Designing a minibinder against an AP2 domain protein

Our target today is an AP2 domain protein from Pseudomonadota, and the sequence shown may be just one domain of it. AP2 domains are best known as DNA-binding folds.

Target sequence: MKKFERNGKENGKSAWLVKQSFVGRHITVASIVFDGSDWCLCTHGKSGIRTDRFATLREAKEEALKI

The site is mostly strand surface. Its middle is greasy, with the target's V29, A30, V33, C40, C42 and I49. Around that sit charged and polar residues: E10 on one side, K19, R25 and T28 on another, and a loop running through G45, K46, S47 and G48.

The binder is a 92-residue minibinder made of three helices, and this is where it begins.

Starting design: SIHVKAPGILMNGLVRDLLKTFKGLRPKESVEIAKQAIEYLKYQVKLAKKDKDYSKKERKGFVKILKKSIKKLEKAYKKYKPLAKIDALINN

Predicted structure:
Amino acid sequence: MKKFERNGKENGKSAWLVKQSFVGRHITVASIVFDGSDWCLCTHGKSGIRTDRFATLREAKEEALKI
Amino acid sequence: SIHVKAPGILMNGLVRDLLKTFKGLRPKESVEIAKQAIEYLKYQVKLAKKDKDYSKKERKGFVKILKKSIKKLEKAYKKYKPLAKIDALINN
């Protein structure tokens, strides 16, 4: 099960960590950061770190759940 | 820049969480996961150095974050490696 944890602020909005259960703890598997215009979801991709842009935090969180 | 800040937050969060997790694992498990994480981060350094979507400043900034994270994991590897050897001797 994934959870979302606030991690400071960027551009006046909370930055977020996406965490996944790992050995009785949670580890960070993605970040969600507002860049002033879009919500940027950063994840681990096959060819490096992947960044996807969304108009809303809700859309970014919904995509993060698919990881 | 978002090209450094967002992935930097991701990597710093991952490494911090792994370092906390290592404290609750058997030493040999911590050694193996630290080794795998170091290899992954070194691969990410290689990719970041070749990524043309980064400016020179952005590339340097992200590579710096990655290298700092690698050093933290290498410190953990060095800490847990002798403990894993002692633990194996006691539990044989």

Helix 1 does most of the touching. Binder residue L10 sits over the target's V29, A30, C42, T43 and H44, D17 pairs with K19 and hydrogen-bonds to T28, and K5 pairs with E10. Helix 2 adds Y40, which hydrogen-bonds to H44, and helix 3 adds F62 against I49. All structures here are computed, and each change in binding is a prediction, not a measurement. At every step, one edit is made to the template, our best design so far.

Step 1. The edit is L10D, in helix 1. In the template, L10 lies against the target's V29, A30, C42, T43 and H44, a largely apolar patch. With aspartate there, the modelled interaction gets much weaker, and the template stays as it is. The model no longer settles on a reliable placement for the binder, so there are no new contacts to read. The likely reason is that a charged side chain is a poor match for a greasy surface.

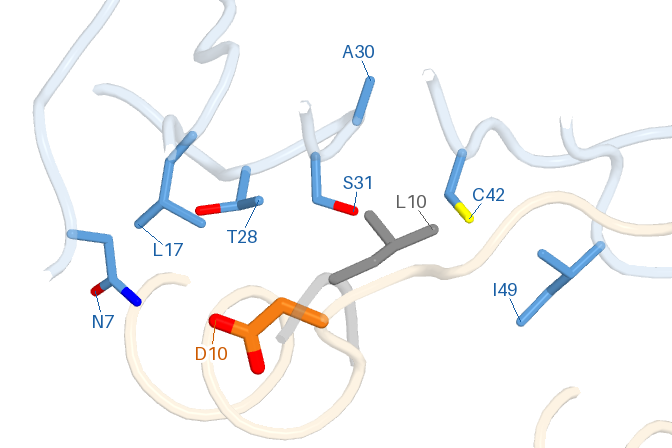
Close-up of L10D, the variant laid onto the earlier design's pose, with the old side chain in gray, the new one in orange and target residues N7, L17, T28, A30, S31, C42 and I49 in blue. Each close-up shows one of several predicted models, with close polar atoms joined by dashes; the text follows the consensus of the predictions, so the two can differ.

Step 2. Next comes I2V, near the start of helix 1. I2 rests against the target's V33, D35 and C40. This edit leaves predicted binding about where it was, and the template is kept. V2 touches the same three residues, and the binder's A6 also reaches C42. Valine is only slightly smaller than isoleucine and just as apolar, which probably explains the small effect.

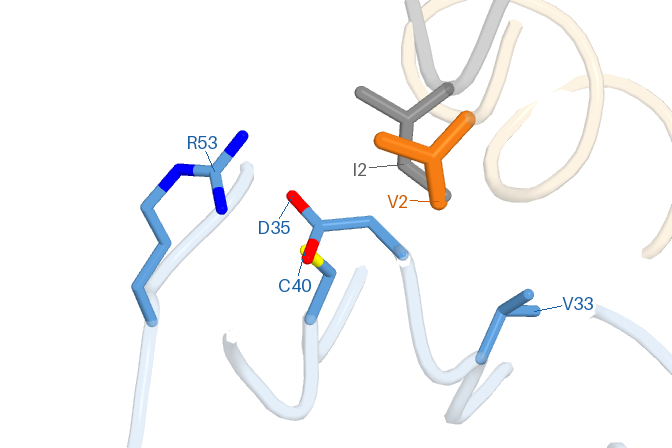
Close-up of I2V, with target residues V33, D35, C40 and R53.

Step 3. We move to helix 2 for Q44L. Q44 sits at the edge of the interface, only grazing the target's G48 and I49. With leucine, the design is a better predicted binder, so L44 enters the template. The new side chain now rests properly against both G48 and I49. An apolar side chain plausibly suits this spot better than a polar amide that was making little use of it.

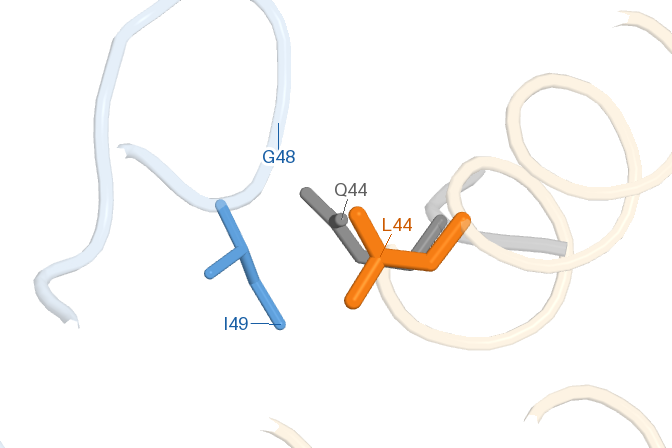
Close-up of Q44L, with target residues G48 and I49.

Step 4. The edit is Q36G, also in helix 2. Q36 has no lasting contact with the target. Predicted binding hardly moves, and the template is unchanged. G36 makes no lasting contact either, so the interface has little reason to notice. Glycine is generally unfriendly to helices, though, so a neutral result here is no recommendation.

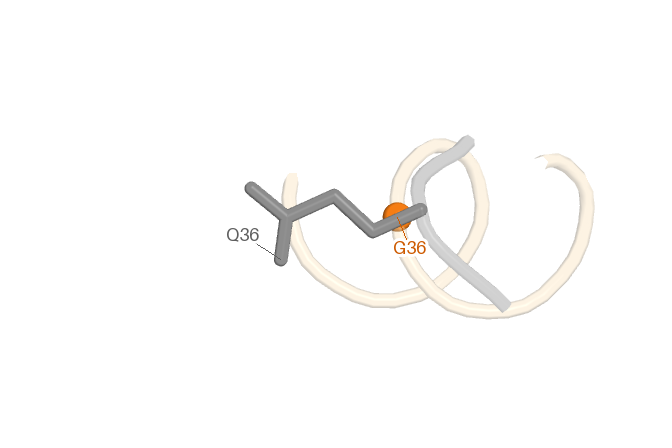
Close-up of Q36G, where no target residue is close enough to be drawn.

Step 5. Now V31A, again in helix 2. V31, too, is without a steady partner on the target. The edit makes no real difference to the modelled interaction, and valine stays in the template. A31 is equally out of touch with the target, which fits the flat result.

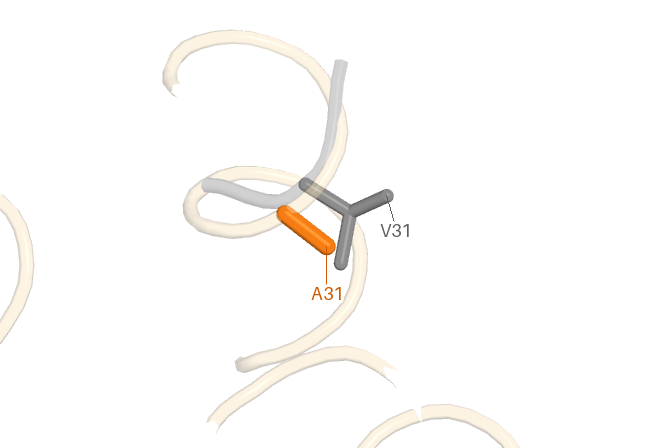
Close-up of V31A, where no target residue is close enough to be drawn.

Step 6. Y43F removes a single hydroxyl from helix 2. In this template, Y43 lies loosely alongside the target's K46, S47 and G48 without a firm contact. Predicted binding stays level, and the tyrosine is retained. F43 is just as loosely placed, near K46 and G48. With no hydrogen bond from the tyrosine in this model, there is probably little for the edit to lose.

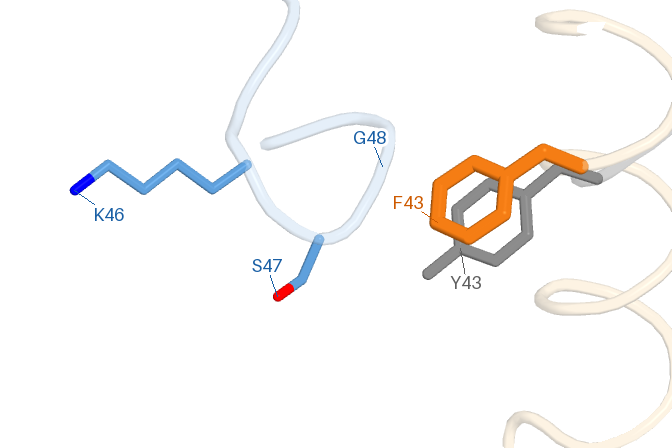
Close-up of Y43F, with target residues K46, S47 and G48.

Step 7. Back in helix 1, the edit is K5R. K5 lies against the target's E10 and forms a salt bridge with it. Swapping in arginine is predicted to be neutral, so the template carries on with lysine. R5 keeps the salt bridge, though it no longer lies as closely along E10. Both side chains are positively charged, and that is likely what matters opposite a glutamate.

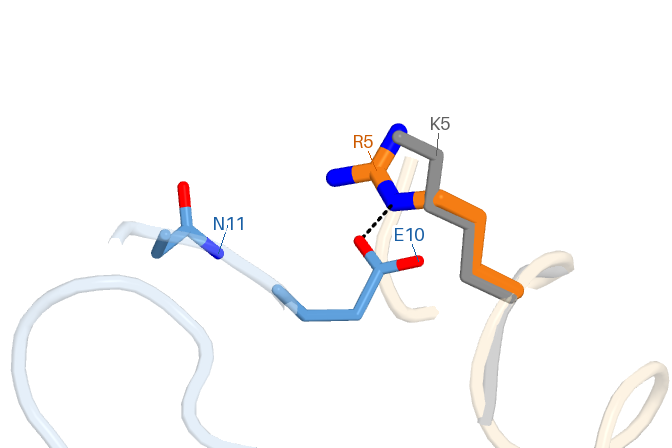
Close-up of K5R, with target residues E10 and N11.

Step 8. M11I trades a long, flexible side chain for a shorter, branched one. M11 touches the target's H44 and I49. The two versions come out about even, and the template does not change. I11 keeps I49 but gives up H44; elsewhere, the binder's T21 gains R25 while I2 loses V33. The apolar contact with I49 survives, which may be enough to hold binding steady.

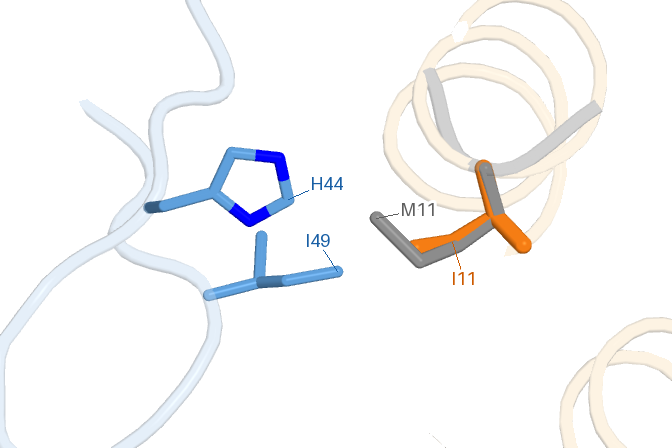
Close-up of M11I, with target residues H44 and I49.

Step 9. The edit is A6V, two carbons added in helix 1. A6 is small and close to the target: its backbone hydrogen-bonds to S31, and its side chain meets V33. Valine is predicted to weaken binding severely, so the edit is dropped. V6 touches V33 and C42, but the backbone hydrogen bond to S31 is gone. I2 loses V33, and I9 swaps S31 for V33. The extra bulk probably pushes the helix out of its close fit.

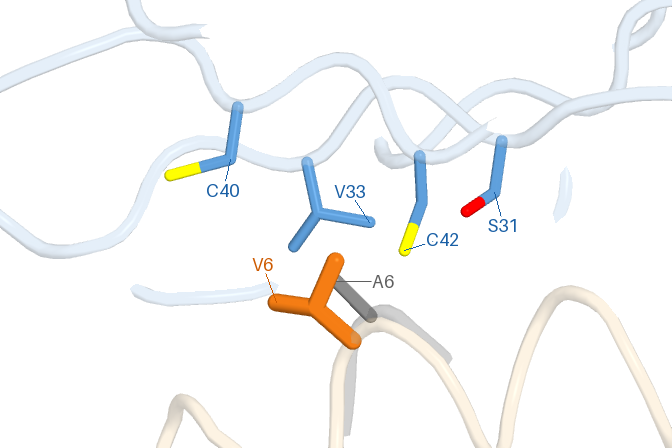
Close-up of A6V, with target residues S31, V33, C40 and C42.

Step 10. D17R reverses a charge in helix 1. D17 is a busy residue: it forms a salt bridge with the target's K19, touches I27, and hydrogen-bonds to both the side chain and the backbone of T28. The arginine version is a far poorer predicted binder, and D17 remains. No dependable pose comes out of the model, so new contacts can't be described. Putting a positive charge where the binder had been answering a lysine is the likely problem.

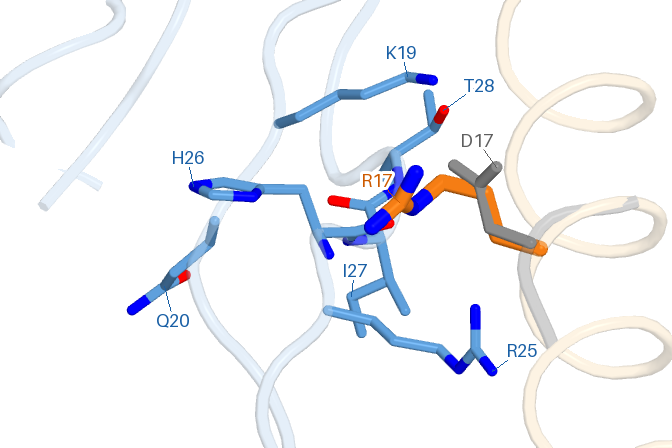
Close-up of D17R, the variant laid onto the earlier design's pose, with target residues K19, Q20, R25, H26, I27 and T28.

Step 11. L25M sits in the loop after helix 1. L25 touches one target residue, V23. Nothing much happens to the predicted binding, and leucine stays. M25 makes the same contact with V23. Both side chains are apolar and similar in size, so the swap is probably close to invisible at this edge.

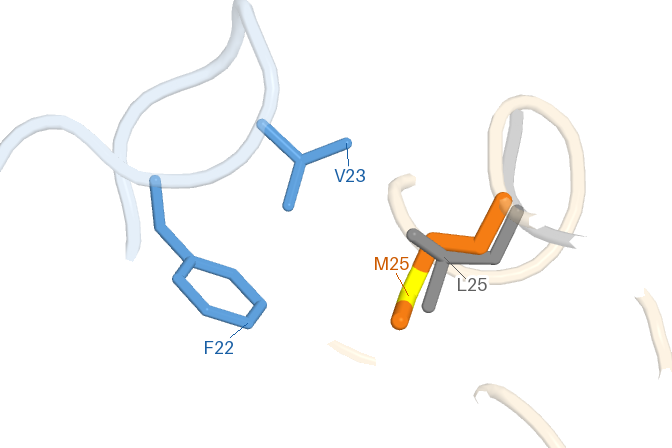
Close-up of L25M, with target residues F22 and V23.

Step 12. D53N takes a negative charge out of a binder loop. D53 has no steady contact with the target. The edit is predicted to strengthen binding, and N53 joins L44 in the template. Yet N53 doesn't touch the target either. The changes are elsewhere: A6 gains C42, T21 gains R25, and Y40 gains a hydrogen bond to the backbone of G45, while L44 lets go of I49. These contacts do not explain how a change at position 53 helps, so we leave the cause open.

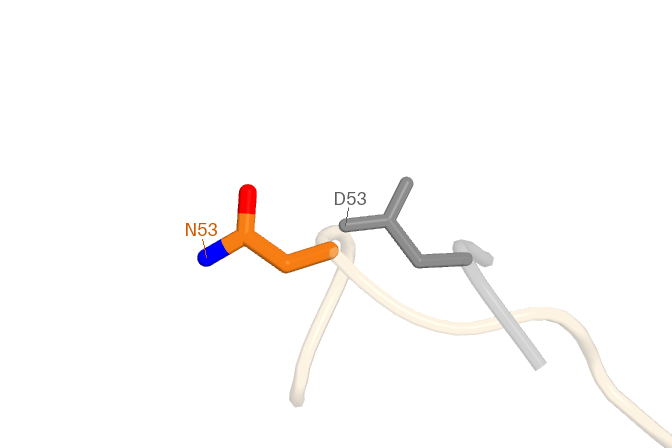
Close-up of D53N, where no target residue is close enough to be drawn.

Step 13. L14F puts an aromatic ring in the middle of helix 1. L14 skims the target's I27, T28 and H44. With phenylalanine, the modelled interaction becomes much weaker, and the template keeps its leucine. F14 does contact I27 and H44 more firmly, and K20 and L10 pick up contacts too. But I2 loses C40, P7 loses I49, and M11 loses H44. A plausible reading is that the larger ring disturbs how the rest of the helix sits.

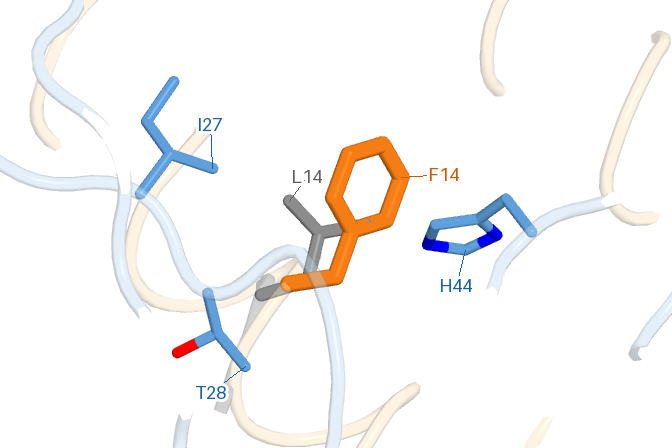
Close-up of L14F, with target residues I27, T28 and H44.

Step 14. Y43F returns, now on a different template. Here, Y43 rests on the target's K46 and hydrogen-bonds to its backbone. This time the edit gives a poorer predicted binder, so the tyrosine stays. F43 only brushes K46, and I2 loses its contact with C40. Phenylalanine has no hydroxyl to make that hydrogen bond, which would fit both this result and the earlier neutral one, when no such bond was present.

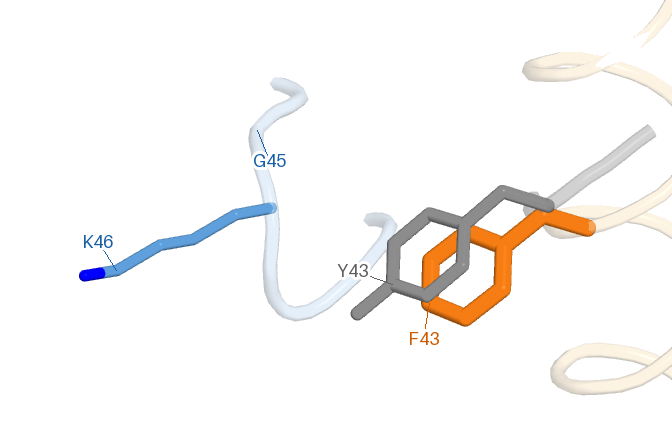
Close-up of Y43F on the newer template, with target residues G45 and K46.

Step 15. P7F replaces a proline near the start of helix 1. P7 sits against the target's C42 and I49. The phenylalanine version is predicted to bind better, and F7 is carried forward. It touches the same two residues. Around it, H3 gains T51, L44 gains H44 and L47 gains G48, while I2 loses C40, A6 loses C42 and M11 loses H44. A larger aromatic side chain probably covers this apolar spot more fully.

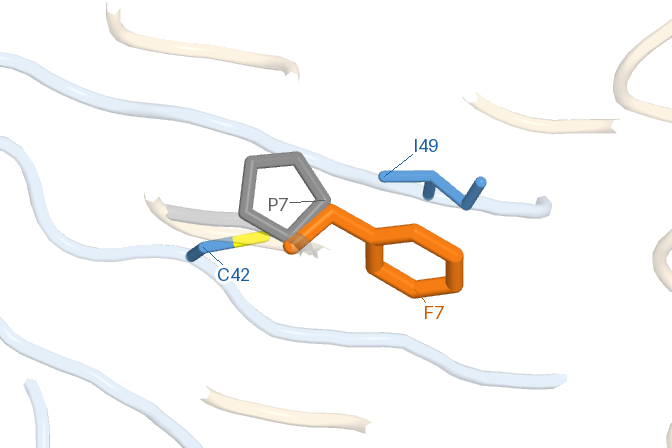
Close-up of P7F, with target residues C42 and I49.

Step 16. D17E keeps the charge and lengthens the side chain by one carbon. D17 still has its salt bridge with K19, its contact with I27 and its two hydrogen bonds to T28. Glutamate is predicted to weaken binding, and the template is unchanged. E17 keeps both T28 hydrogen bonds and touches K19, H26 and I27, but the salt bridge with K19 is no longer seen. Its loss may be the cost, since the longer acid seems to fit less neatly.

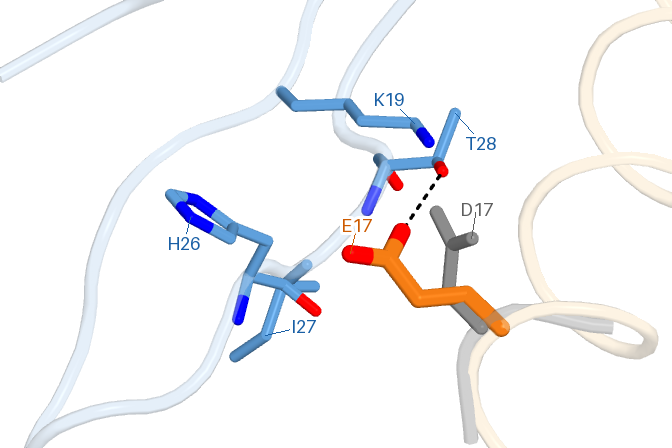
Close-up of D17E, with target residues K19, H26, I27 and T28.

Step 17. L44Y revisits a position edited earlier. L44 now rests against the target's H44 and G48. Tyrosine makes the modelled interaction weaker, and leucine holds its place. On its own, Y44 looks busy: it touches H44, G45, G48 and I49 and hydrogen-bonds to the backbone of G45 and G48. But Y40 loses its hydrogen bond to G45, and Y43 loses K46 altogether. The bulkier side chain probably crowds its tyrosine neighbours.

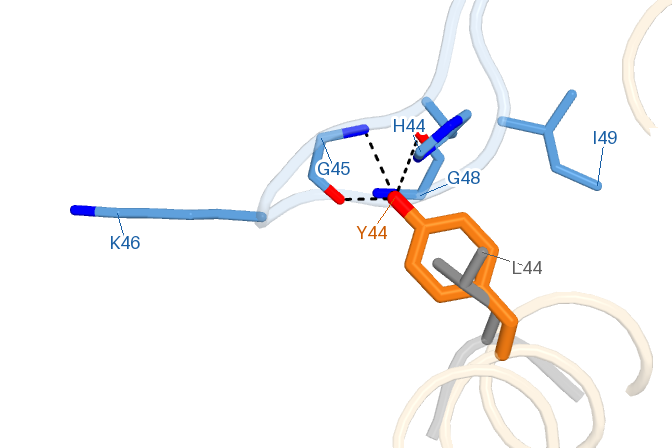
Close-up of L44Y, with target residues H44, G45, K46, G48 and I49.

Step 18. K5R is tried again on the current template. K5 still lies along the target's E10 and forms its salt bridge. Once more, predicted binding is essentially unchanged, and lysine stays. R5 keeps both the contact and the salt bridge, and I9 also reaches E10. As before, either positive side chain seems able to answer the glutamate.

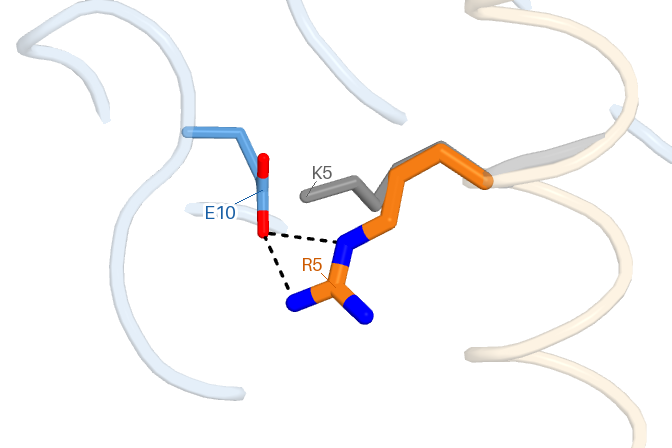
Close-up of K5R on the newer template, with target residue E10.

The best design is therefore the template from step 15, carrying Q44L, D53N and P7F. It is a far better predicted binder than the starting design.

Final design: SIHVKAFGILMNGLVRDLLKTFKGLRPKESVEIAKQAIEYLKYLVKLAKKDKNYSKKERKGFVKILKKSIKKLEKAYKKYKPLAKIDALINN

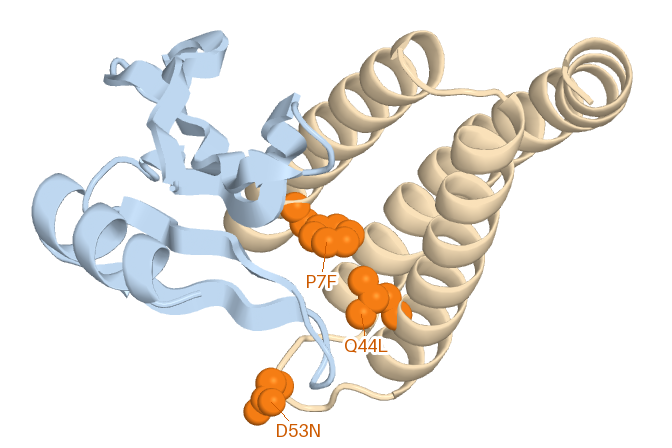
The whole final complex, with the target in pale blue, the binder in pale orange and the side chains that differ from the start shown as orange spheres.

So what does this target want from a binder? The predictions favor a first helix that is apolar where it crosses the strands. Position 10 needs a greasy side chain, and a charge there is to be avoided. Position 7 gains from a large aromatic over C42 and I49. Positions 6 and 14 do better staying as alanine and leucine than taking the bulkier side chains tried, even when those add contacts of their own.

Charge has to match too. Position 17 favors an acid facing K19, specifically the short one, and reversing its charge is heavily penalized. Position 5 wants a positive charge facing E10, and lysine or arginine will do.

On helix 2, position 44 favors leucine over both a polar glutamine and a bulky tyrosine. Position 43 favors tyrosine once its hydrogen bond to the K46 backbone is in place. Positions 2, 11 and 25 accept similar apolar swaps, and 31 and 36, away from the target, tolerate the edits tried. Asparagine at 53 is favored for reasons the contacts don't reveal. The broader lesson is to judge an edit by what the whole interface keeps, not only by what the new side chain touches.